User: The target here is a phosphoglycolate phosphatase from Bacillaceae, and the site is a helical surface that poses a mixed problem. The target's V209, A213 and M216 offer a greasy strip, but K206, E212 and R217 put charges of both signs around it. A binder has to cover the grease and still answer the charges. The starting minibinder tries this with its second and third helices.

Target sequence: MNEANIKAVVFDLDGTLYEETGHFDYYAEQVAKRLGETDRAHFWNDYRAVLAGRHPLRIGSVYDTKEDLILWMERGTIQEVCSWSGERLETRDAEALYQGAVTIDLDRFFSIGDLWWVPSSIGRHYGLTNEDTYAAFLETREWMMSPEFEMNRTPELVETLAKLREKMTLILMTNSPEPDSEAILRKLGLADVFDYKIFQAAKPLKTAVHLEAIHMRFDVDYRQMLCVGDNIGNDIAPARELGCRTMLIDAHGLAKPDDADVIVASTSACVPVLRQLL
Starting binder: GIKEEFKEFLEEVKAFSDDVYTKGTPEIRRKMAEKIQFLFEGVDVALDFYDKEYEKGGGKLKEEDLRFLERWLSFLKKKLKAAKEEYEELKQ

Computed backbone of the complex, before any changes:
Amino acid sequence: MNEANIKAVVFDLDGTLYEETGHFDYYAEQVAKRLGETDRAHFWNDYRAVLAGRHPLRIGSVYDTKEDLILWMERGTIQEVCSWSGERLETRDAEALYQGAVTIDLDRFFSIGDLWWVPSSIGRHYGLTNEDTYAAFLETREWMMSPEFEMNRTPELVETLAKLREKMTLILMTNSPEPDSEAILRKLGLADVFDYKIFQAAKPLKTAVHLEAIHMRFDVDYRQMLCVGDNIGNDIAPARELGCRTMLIDAHGLAKPDDADVIVASTSACVPVLRQLL
Amino acid sequence: GIKEEFKEFLEEVKAFSDDVYTKGTPEIRRKMAEKIQFLFEGVDVALDFYDKEYEKGGGKLKEEDLRFLERWLSFLKKKLKAAKEEYEELKQ
């Protein structure tokens, strides 16, 4: 497709190299446990409503933890702002409140790009702190390292990555901590396929800096770098801004055709595309 | 060594940031904010890389990792210089 040869591929881990979702329910349980009885019941109602597509908080939205508002954005432009109950703000009021571009981060503006952000956002709505939701996240990662969290390998992916490594640089970039990420990689059969691994990457805030550092360390032009992930804000948009090639795993069907160079529906659907690089 | 050079560079970034924050208009601060953030994060990535590879290497960096850090520092210094030049233009 592209005339320039790909020389490096940068992979996200969660939702990219595996698709299991039981850990999101476990995470929701850890968040909910930190709430009082009444708020916990509301938490579960909201969580189920989000999963069913009947909640204002939805995959592809942005949650403003300070104002407790849900934003729908396209290409950096606010299209709609509503309350947790679904009441829309008038365009003038939204513009006054958000006079500049909204910057996705890990403190105020959460990009709801996958199911990790749903329990944390609901927890924040009901008064939990960032520390509370992060503690719940770490408990979940520890559980994922245990035998209780079973994972299915994608054998074709393992084989394909092993072959690609002979031709190019393979890099992992994840927001997750090293111990649990390494345990997950071992469960997936992918512990030894990466030339370089970046843990606790602080995406999206540090995505561009990491990609610049990769560019320099491995002497790979952005045009020759393929970035693969399931989160537009963390993995795709910053990479495209730098001129990288992009592959989005769009499990929820929310992507527009121009959001990435390649859009696939699942981890296993990445394999034919990656095999074209051999 | 290279770690101390990054720490010295960090002080330059801090001084630039302080100057922009203290003397810049709100518009100038907004225009410089992303550039300044990139520089702080660039130093942070480098120091994290250094600490991890230094520990992994038993108190020594591989030659290739040292060369990377030297190029990275040179790159960040060029970025700071460019940001300072833009800042001076905006003040006029």

Advisor: Then that start is the first current lead, and each trial is compared with whatever holds that place. Every structure and every verdict on binding here comes from computation, not from an experiment.

User: Start with binder helix 3, where R71 sits beside the target's M216. What is the expected affinity change for the R71K variant?

Advisor: None to speak of, by prediction, so the current lead stays. R71's side chain hydrogen-bonds to the backbone of the target's M216. K71 keeps that bond and also lies against M216, while F49 elsewhere in the binder loses its contact with the target's Y196. Lysine is also long and positively charged, which probably lets it stand in for arginine.

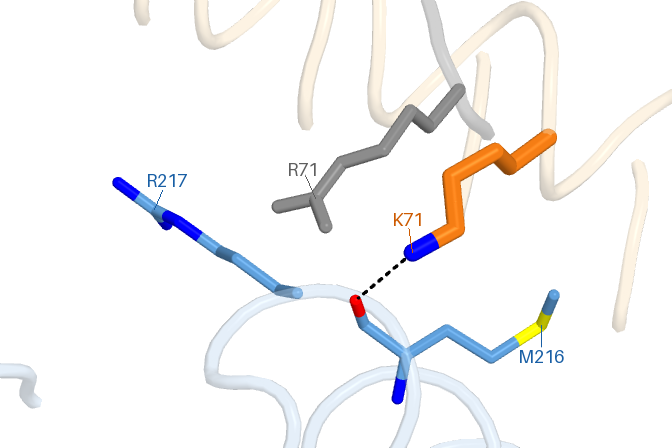
Close-up of R71K, with the old side chain in gray, the new one in orange and the target's M216 and R217 in blue. These views use one predicted model apiece and draw its polar contacts as dashes; some don't hold up in repeat predictions, and the text doesn't count them.

User: Next to it is W72, also on helix 3. I would be grateful to learn whether the W72D variant is expected to keep, gain or lose binding to the target.

Advisor: It is likely to lose binding, and by a large margin, so the lead is unchanged. W72 covers the target's V209, E212, A213 and M216. With D72 the model cannot settle on a reliable bound arrangement. The likely reason is that a small, charged side chain cannot replace a broad aromatic one over a greasy strip.

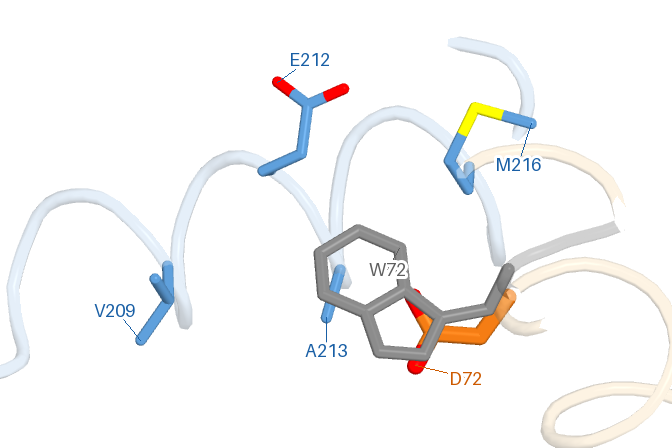
Close-up of W72D, with the target's V209, E212, A213 and M216.

User: On helix 2, F38 rests against the target's V209 and E212. How would you characterise the impact of F38L on the bound state?

Advisor: The bound state is predicted to be destabilised, and the lead stays. L38 keeps only a faint touch on the target's E212 and loses V209. Leucine is greasy too, so the shortfall is probably one of size.

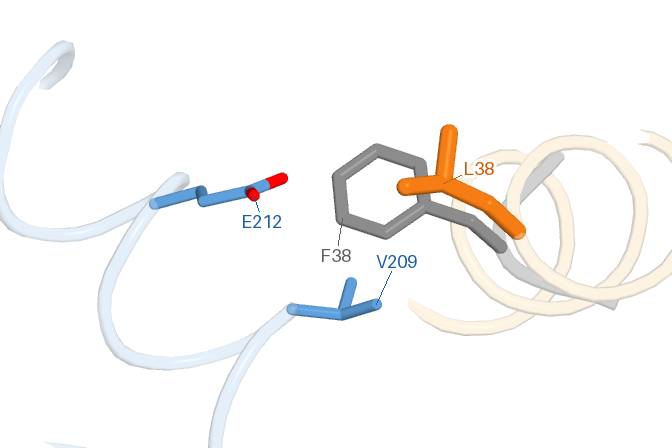
Close-up of F38L, with the target's V209 and E212.

User: Now three substitutions at once: F38E on helix 2, with F68Y and F75N on helix 3. Is F38E/F68Y/F75N an upgrade?

Advisor: No, a downgrade by prediction, and it is not carried forward. E38 places a negative charge close to the target's E212, also negative, and that repulsion is a plausible cost. Y68 still meets M216 and R217 but gives up A213. N75 keeps M216 and hydrogen-bonds to E212, and the binder's K79 gains a salt bridge with E212. The trial cannot say how much each substitution contributes.

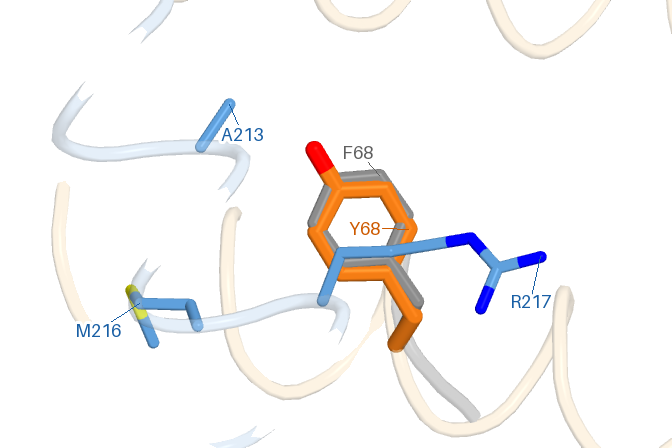
Close-up of F68Y, with the target's A213, M216 and R217.

User: V45 on helix 2 sits against the target's V209. Is V45R an upgrade over the current lead for binding?

Advisor: No, it's a downgrade, and a large one in the predictions, so the lead holds. V45 makes a small greasy contact with V209, and with R45 no dependable bound arrangement emerges. A long, charged side chain is probably a poor fit where a compact greasy one was.

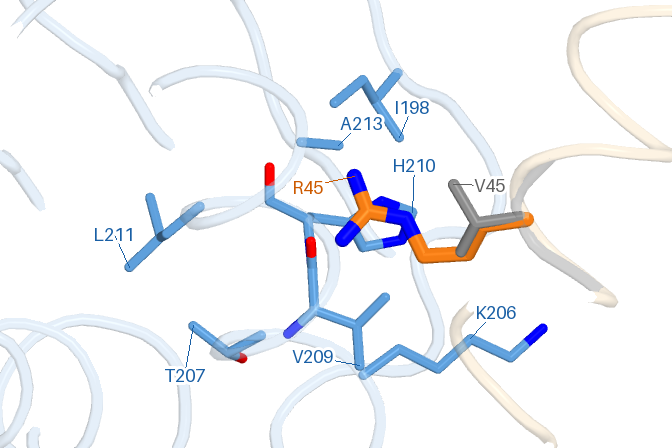
Close-up of V45R, the variant laid onto the earlier design's pose, with the target's I198, K206, T207, V209, H210, L211 and A213.

User: E41, on helix 2, has a salt bridge with the target's K206 and also touches V209. Is the E41D variant going to bind the target worse?

Advisor: No, better, according to the predictions, and E41D becomes the current lead. D41 still lies against K206 and V209, but the salt bridge is gone. Losing it would ordinarily look like a cost, so the contacts don't explain the gain.

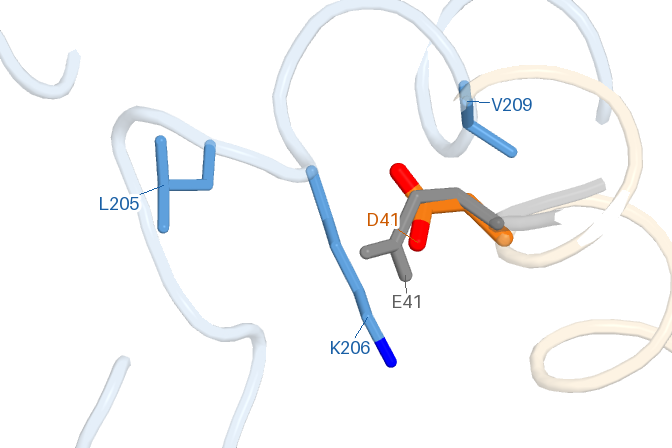
Close-up of E41D, with the target's L205, K206 and V209.

User: From that new lead, three changes on helix 2: D44H, V45A and E53Q. What is the expected affinity change for the D44H/V45A/E53Q variant?

Advisor: A decrease, and a large one, so the E41D design remains the lead. Before the change, D44 forms a salt bridge with the target's K206, V45 covers V209, and E53 only grazes Y196. Afterwards none of the three has a trustworthy modelled position. Losing D44's negative charge opposite K206 may well matter, but the three changes can't be separated.

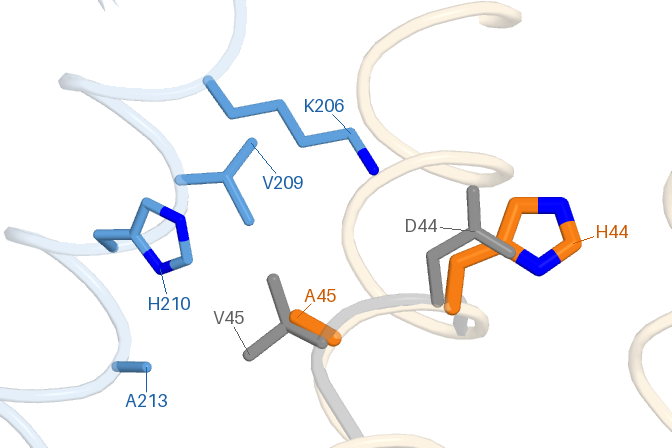
Close-up of V45A and D44H, the variant laid onto the earlier design's pose, with the target's K206, V209, H210 and A213.

User: Another trio: E53S on helix 2, with D65E and F68E on helix 3. I would be grateful to learn whether the E53S/D65E/F68E variant is expected to keep, gain or lose binding to the target.

Advisor: It is likely to lose binding, again by a wide margin, and the lead stays. E68 gains a salt bridge with the target's R217 but gives up A213 and M216. E65 no longer holds the salt bridge that D65 had with R217, and S53 makes no lasting contact. F49 also loses Y196, and R71 no longer lies against M216. One likely factor is that a charged side chain at 68 can't serve the greasy patch as phenylalanine does, though the trial doesn't isolate it.

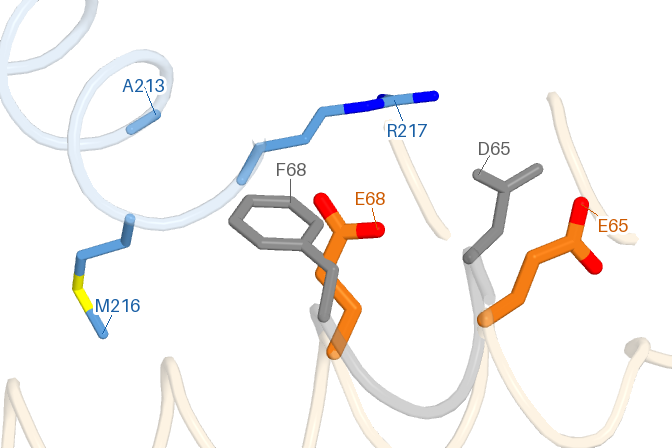
Close-up of F68E and D65E, with the target's A213, M216 and R217.

User: Next, D41G and G57S on helix 2, with F75L on helix 3. How would you characterise the impact of D41G/G57S/F75L on the bound state?

Advisor: The bound state is predicted to be stabilised, and this trio becomes the current lead. G41 now only brushes the target's K206 and V209, position 57 has no steady contact before or after, and L75 keeps both E212 and M216. Around them, F38 gains A208, D44 lies more closely against K206, and K79 gains a salt bridge with E212. Those gains may account for the improvement, but no single substitution can claim it.

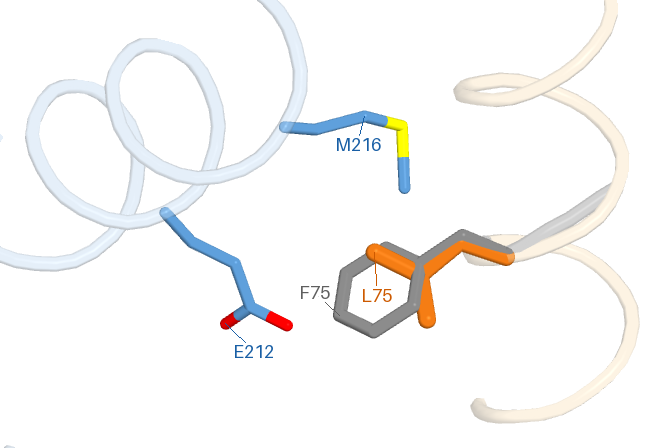
Close-up of F75L, the old binder laid onto the new pose, with the target's E212 and M216.

User: D19 is on helix 1, which has not come up yet. Is D19E an upgrade?

Advisor: No, more of a sidegrade by prediction, so the lead is kept. Neither D19 nor E19 has a steady contact with the target, and the charge is the same, so little change is unsurprising.

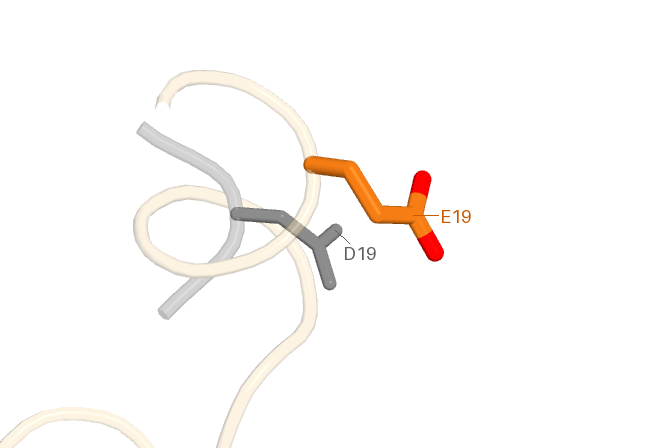
Close-up of D19E, with no target residue close enough to be drawn.

User: K81E reverses a charge on helix 3. Is K81E an upgrade over the current lead for binding?

Advisor: No, it's a sideways move in the predictions, and the lead stays. Neither side chain steadily meets the target, so the reversed charge probably has nothing nearby to act on.

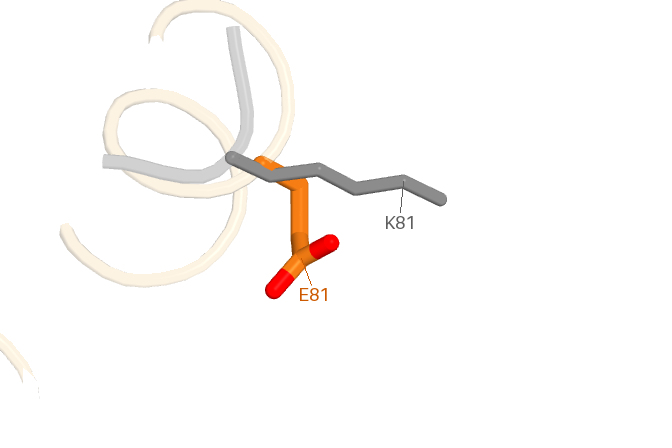
Close-up of K81E, with no target residue close enough to be drawn.

User: E11K makes the opposite swap on helix 1. Is the E11K variant going to bind the target worse?

Advisor: No, about equally, as far as the model can tell, and the lead is unchanged. Position 11 also lacks a steady target contact with either residue, which probably explains the indifference.

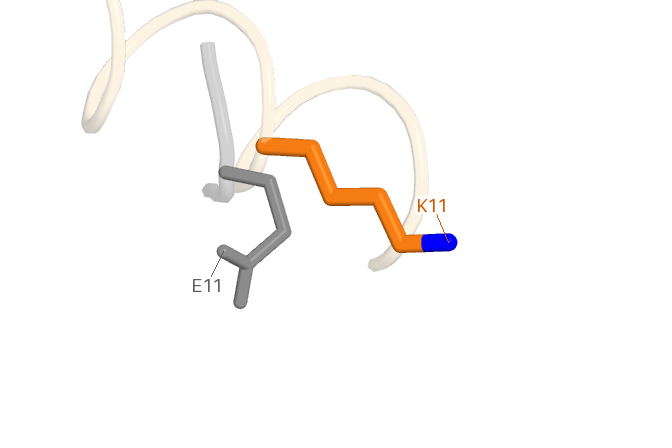
Close-up of E11K, with no target residue close enough to be drawn.

User: Back to the interface and D44, which pairs with the target's K206. What is the expected affinity change for the D44E variant?

Advisor: None to speak of, so the lead is kept. E44 reproduces both the contact and the salt bridge with K206. The shared negative charge is probably what counts, more than the exact length.

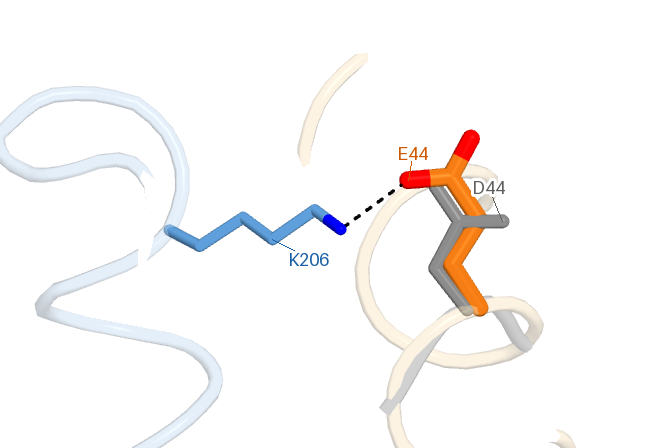
Close-up of D44E, with the target's K206.

User: Three contact positions change together now: F38H on helix 2, with F68L and R71Q on helix 3. I would be grateful to learn whether the F38H/F68L/R71Q variant is expected to keep, gain or lose binding to the target.

Advisor: It is likely to lose binding, by a large margin, and the lead stays. H38 keeps A208 and V209 and hydrogen-bonds to E212. L68 keeps M216 and R217 but loses A213, while Q71 gives up its hydrogen bond to M216's backbone and hardly meets that residue. W72 also loses V209 and E212, and D44 loses its close packing against K206. A new contact from R30 to the target's A101 evidently doesn't compensate. Less greasy cover is a likely part of the cost, but the blame can't be divided.

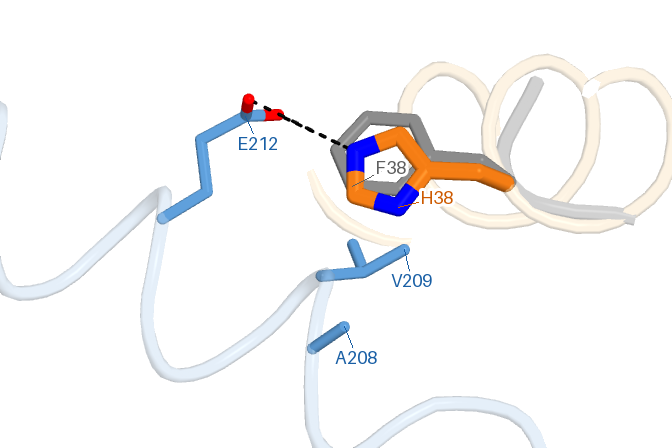
Close-up of F38H, with the target's A208, V209 and E212.

User: What about adding bulk along helix 2 with A33Y, F38Y and G41I? How would you characterise the impact of A33Y/F38Y/G41I on the bound state?

Advisor: The bound state is predicted to be destabilised, so the lead remains. Yet Y33 reaches the target's G76, and I41 covers L205, K206 and V209, where G41 only brushed the last two. Y38 keeps V209 and E212, adding a hydrogen bond to E212, but loses A208. D44 also loses its packing against K206. On balance the contacts don't explain the result.

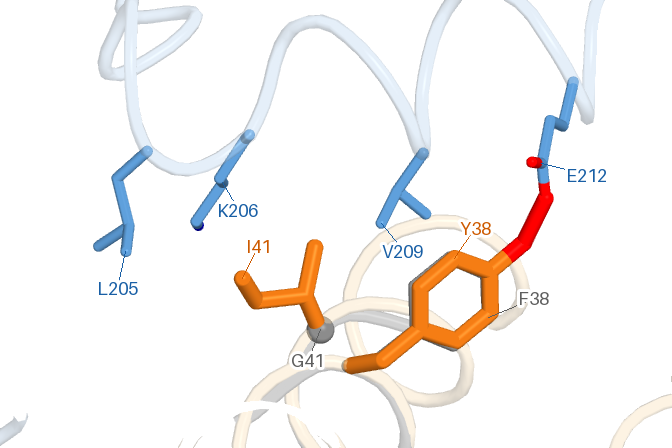
Close-up of F38Y and G41I, the old binder laid onto the new pose, with the target's L205, K206, V209 and E212.

User: And R30F with F38W on helix 2, plus L75R on helix 3: is R30F/F38W/L75R an upgrade?

Advisor: No, more of a sidegrade by prediction, and the lead is not replaced. F30 gains the target's G100 and A101. W38 keeps V209 and E212 but loses A208. R75 holds M216 and forms a salt bridge with E212, as opposite charges can, and E64 gains one with R217. These new contacts may simply offset losses elsewhere.

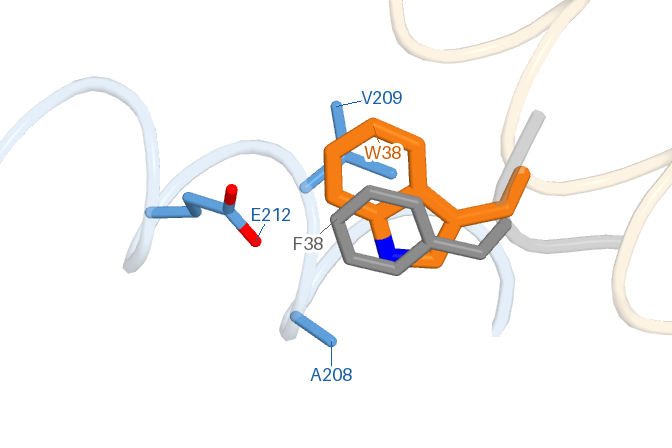
Close-up of F38W, with the target's A208, V209 and E212.

User: So which design finishes on top?

Advisor: The current lead from the D41G/G57S/F75L trial. Relative to the start it carries E41G, G57S and F75L, and it is predicted to be far better than that start, with a confidently modelled interface.

Final binder: GIKEEFKEFLEEVKAFSDDVYTKGTPEIRRKMAEKIQFLFGGVDVALDFYDKEYEKSGGKLKEEDLRFLERWLSLLKKKLKAAKEEYEELKQ

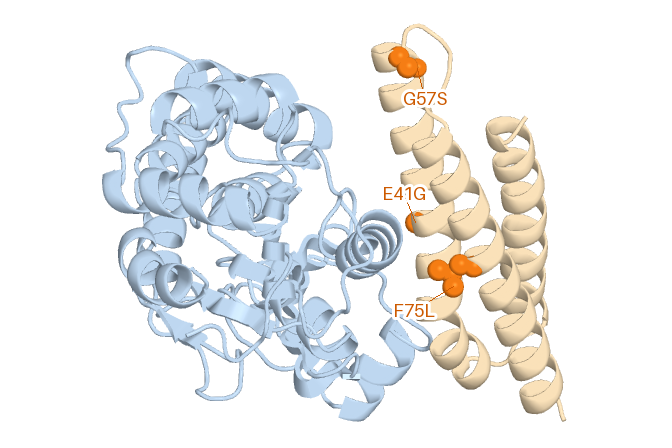
The whole final complex, with the target in pale blue, the binder in pale orange and the side chains that differ from the start as orange spheres.

User: What, then, does this target want from a binder?

Advisor: The predictions favor a greasy core with matched charges at its edges. W72 and V45 carry the clearest lessons: each was replaced alone by a charged residue, with a large predicted loss. Keep a broad aromatic at 72 and a compact greasy residue at 45.

Position 38 favors a large aromatic. Leucine alone is worse, and tryptophan is tolerated within a neutral trio. Tyrosine, histidine and glutamate all appear in losing sets, so their own effects are less certain. Phenylalanine at 68 also looks worth keeping, though its replacements were only tried in company. Position 75 is more forgiving: leucine sits in the winning trio and arginine in a neutral one, both still touching the target's E212 and M216.

For charge, keep an acid at 44 facing the target's K206, where aspartate and glutamate do equally well. Keep a long basic residue at 71, where arginine and lysine are about equal. D65 pairs with the target's R217, and K79 with E212; both seem sensible to retain, though neither was tested alone.

Position 41 needs no salt bridge: aspartate alone improves on glutamate, and glycine belongs to the best design. Avoid charged residues in the greasy core, be wary of an acid near the target's E212, and don't assume that more contact means better binding. Positions 11, 19 and 81, away from the target, look free to vary, at least for the swaps tried.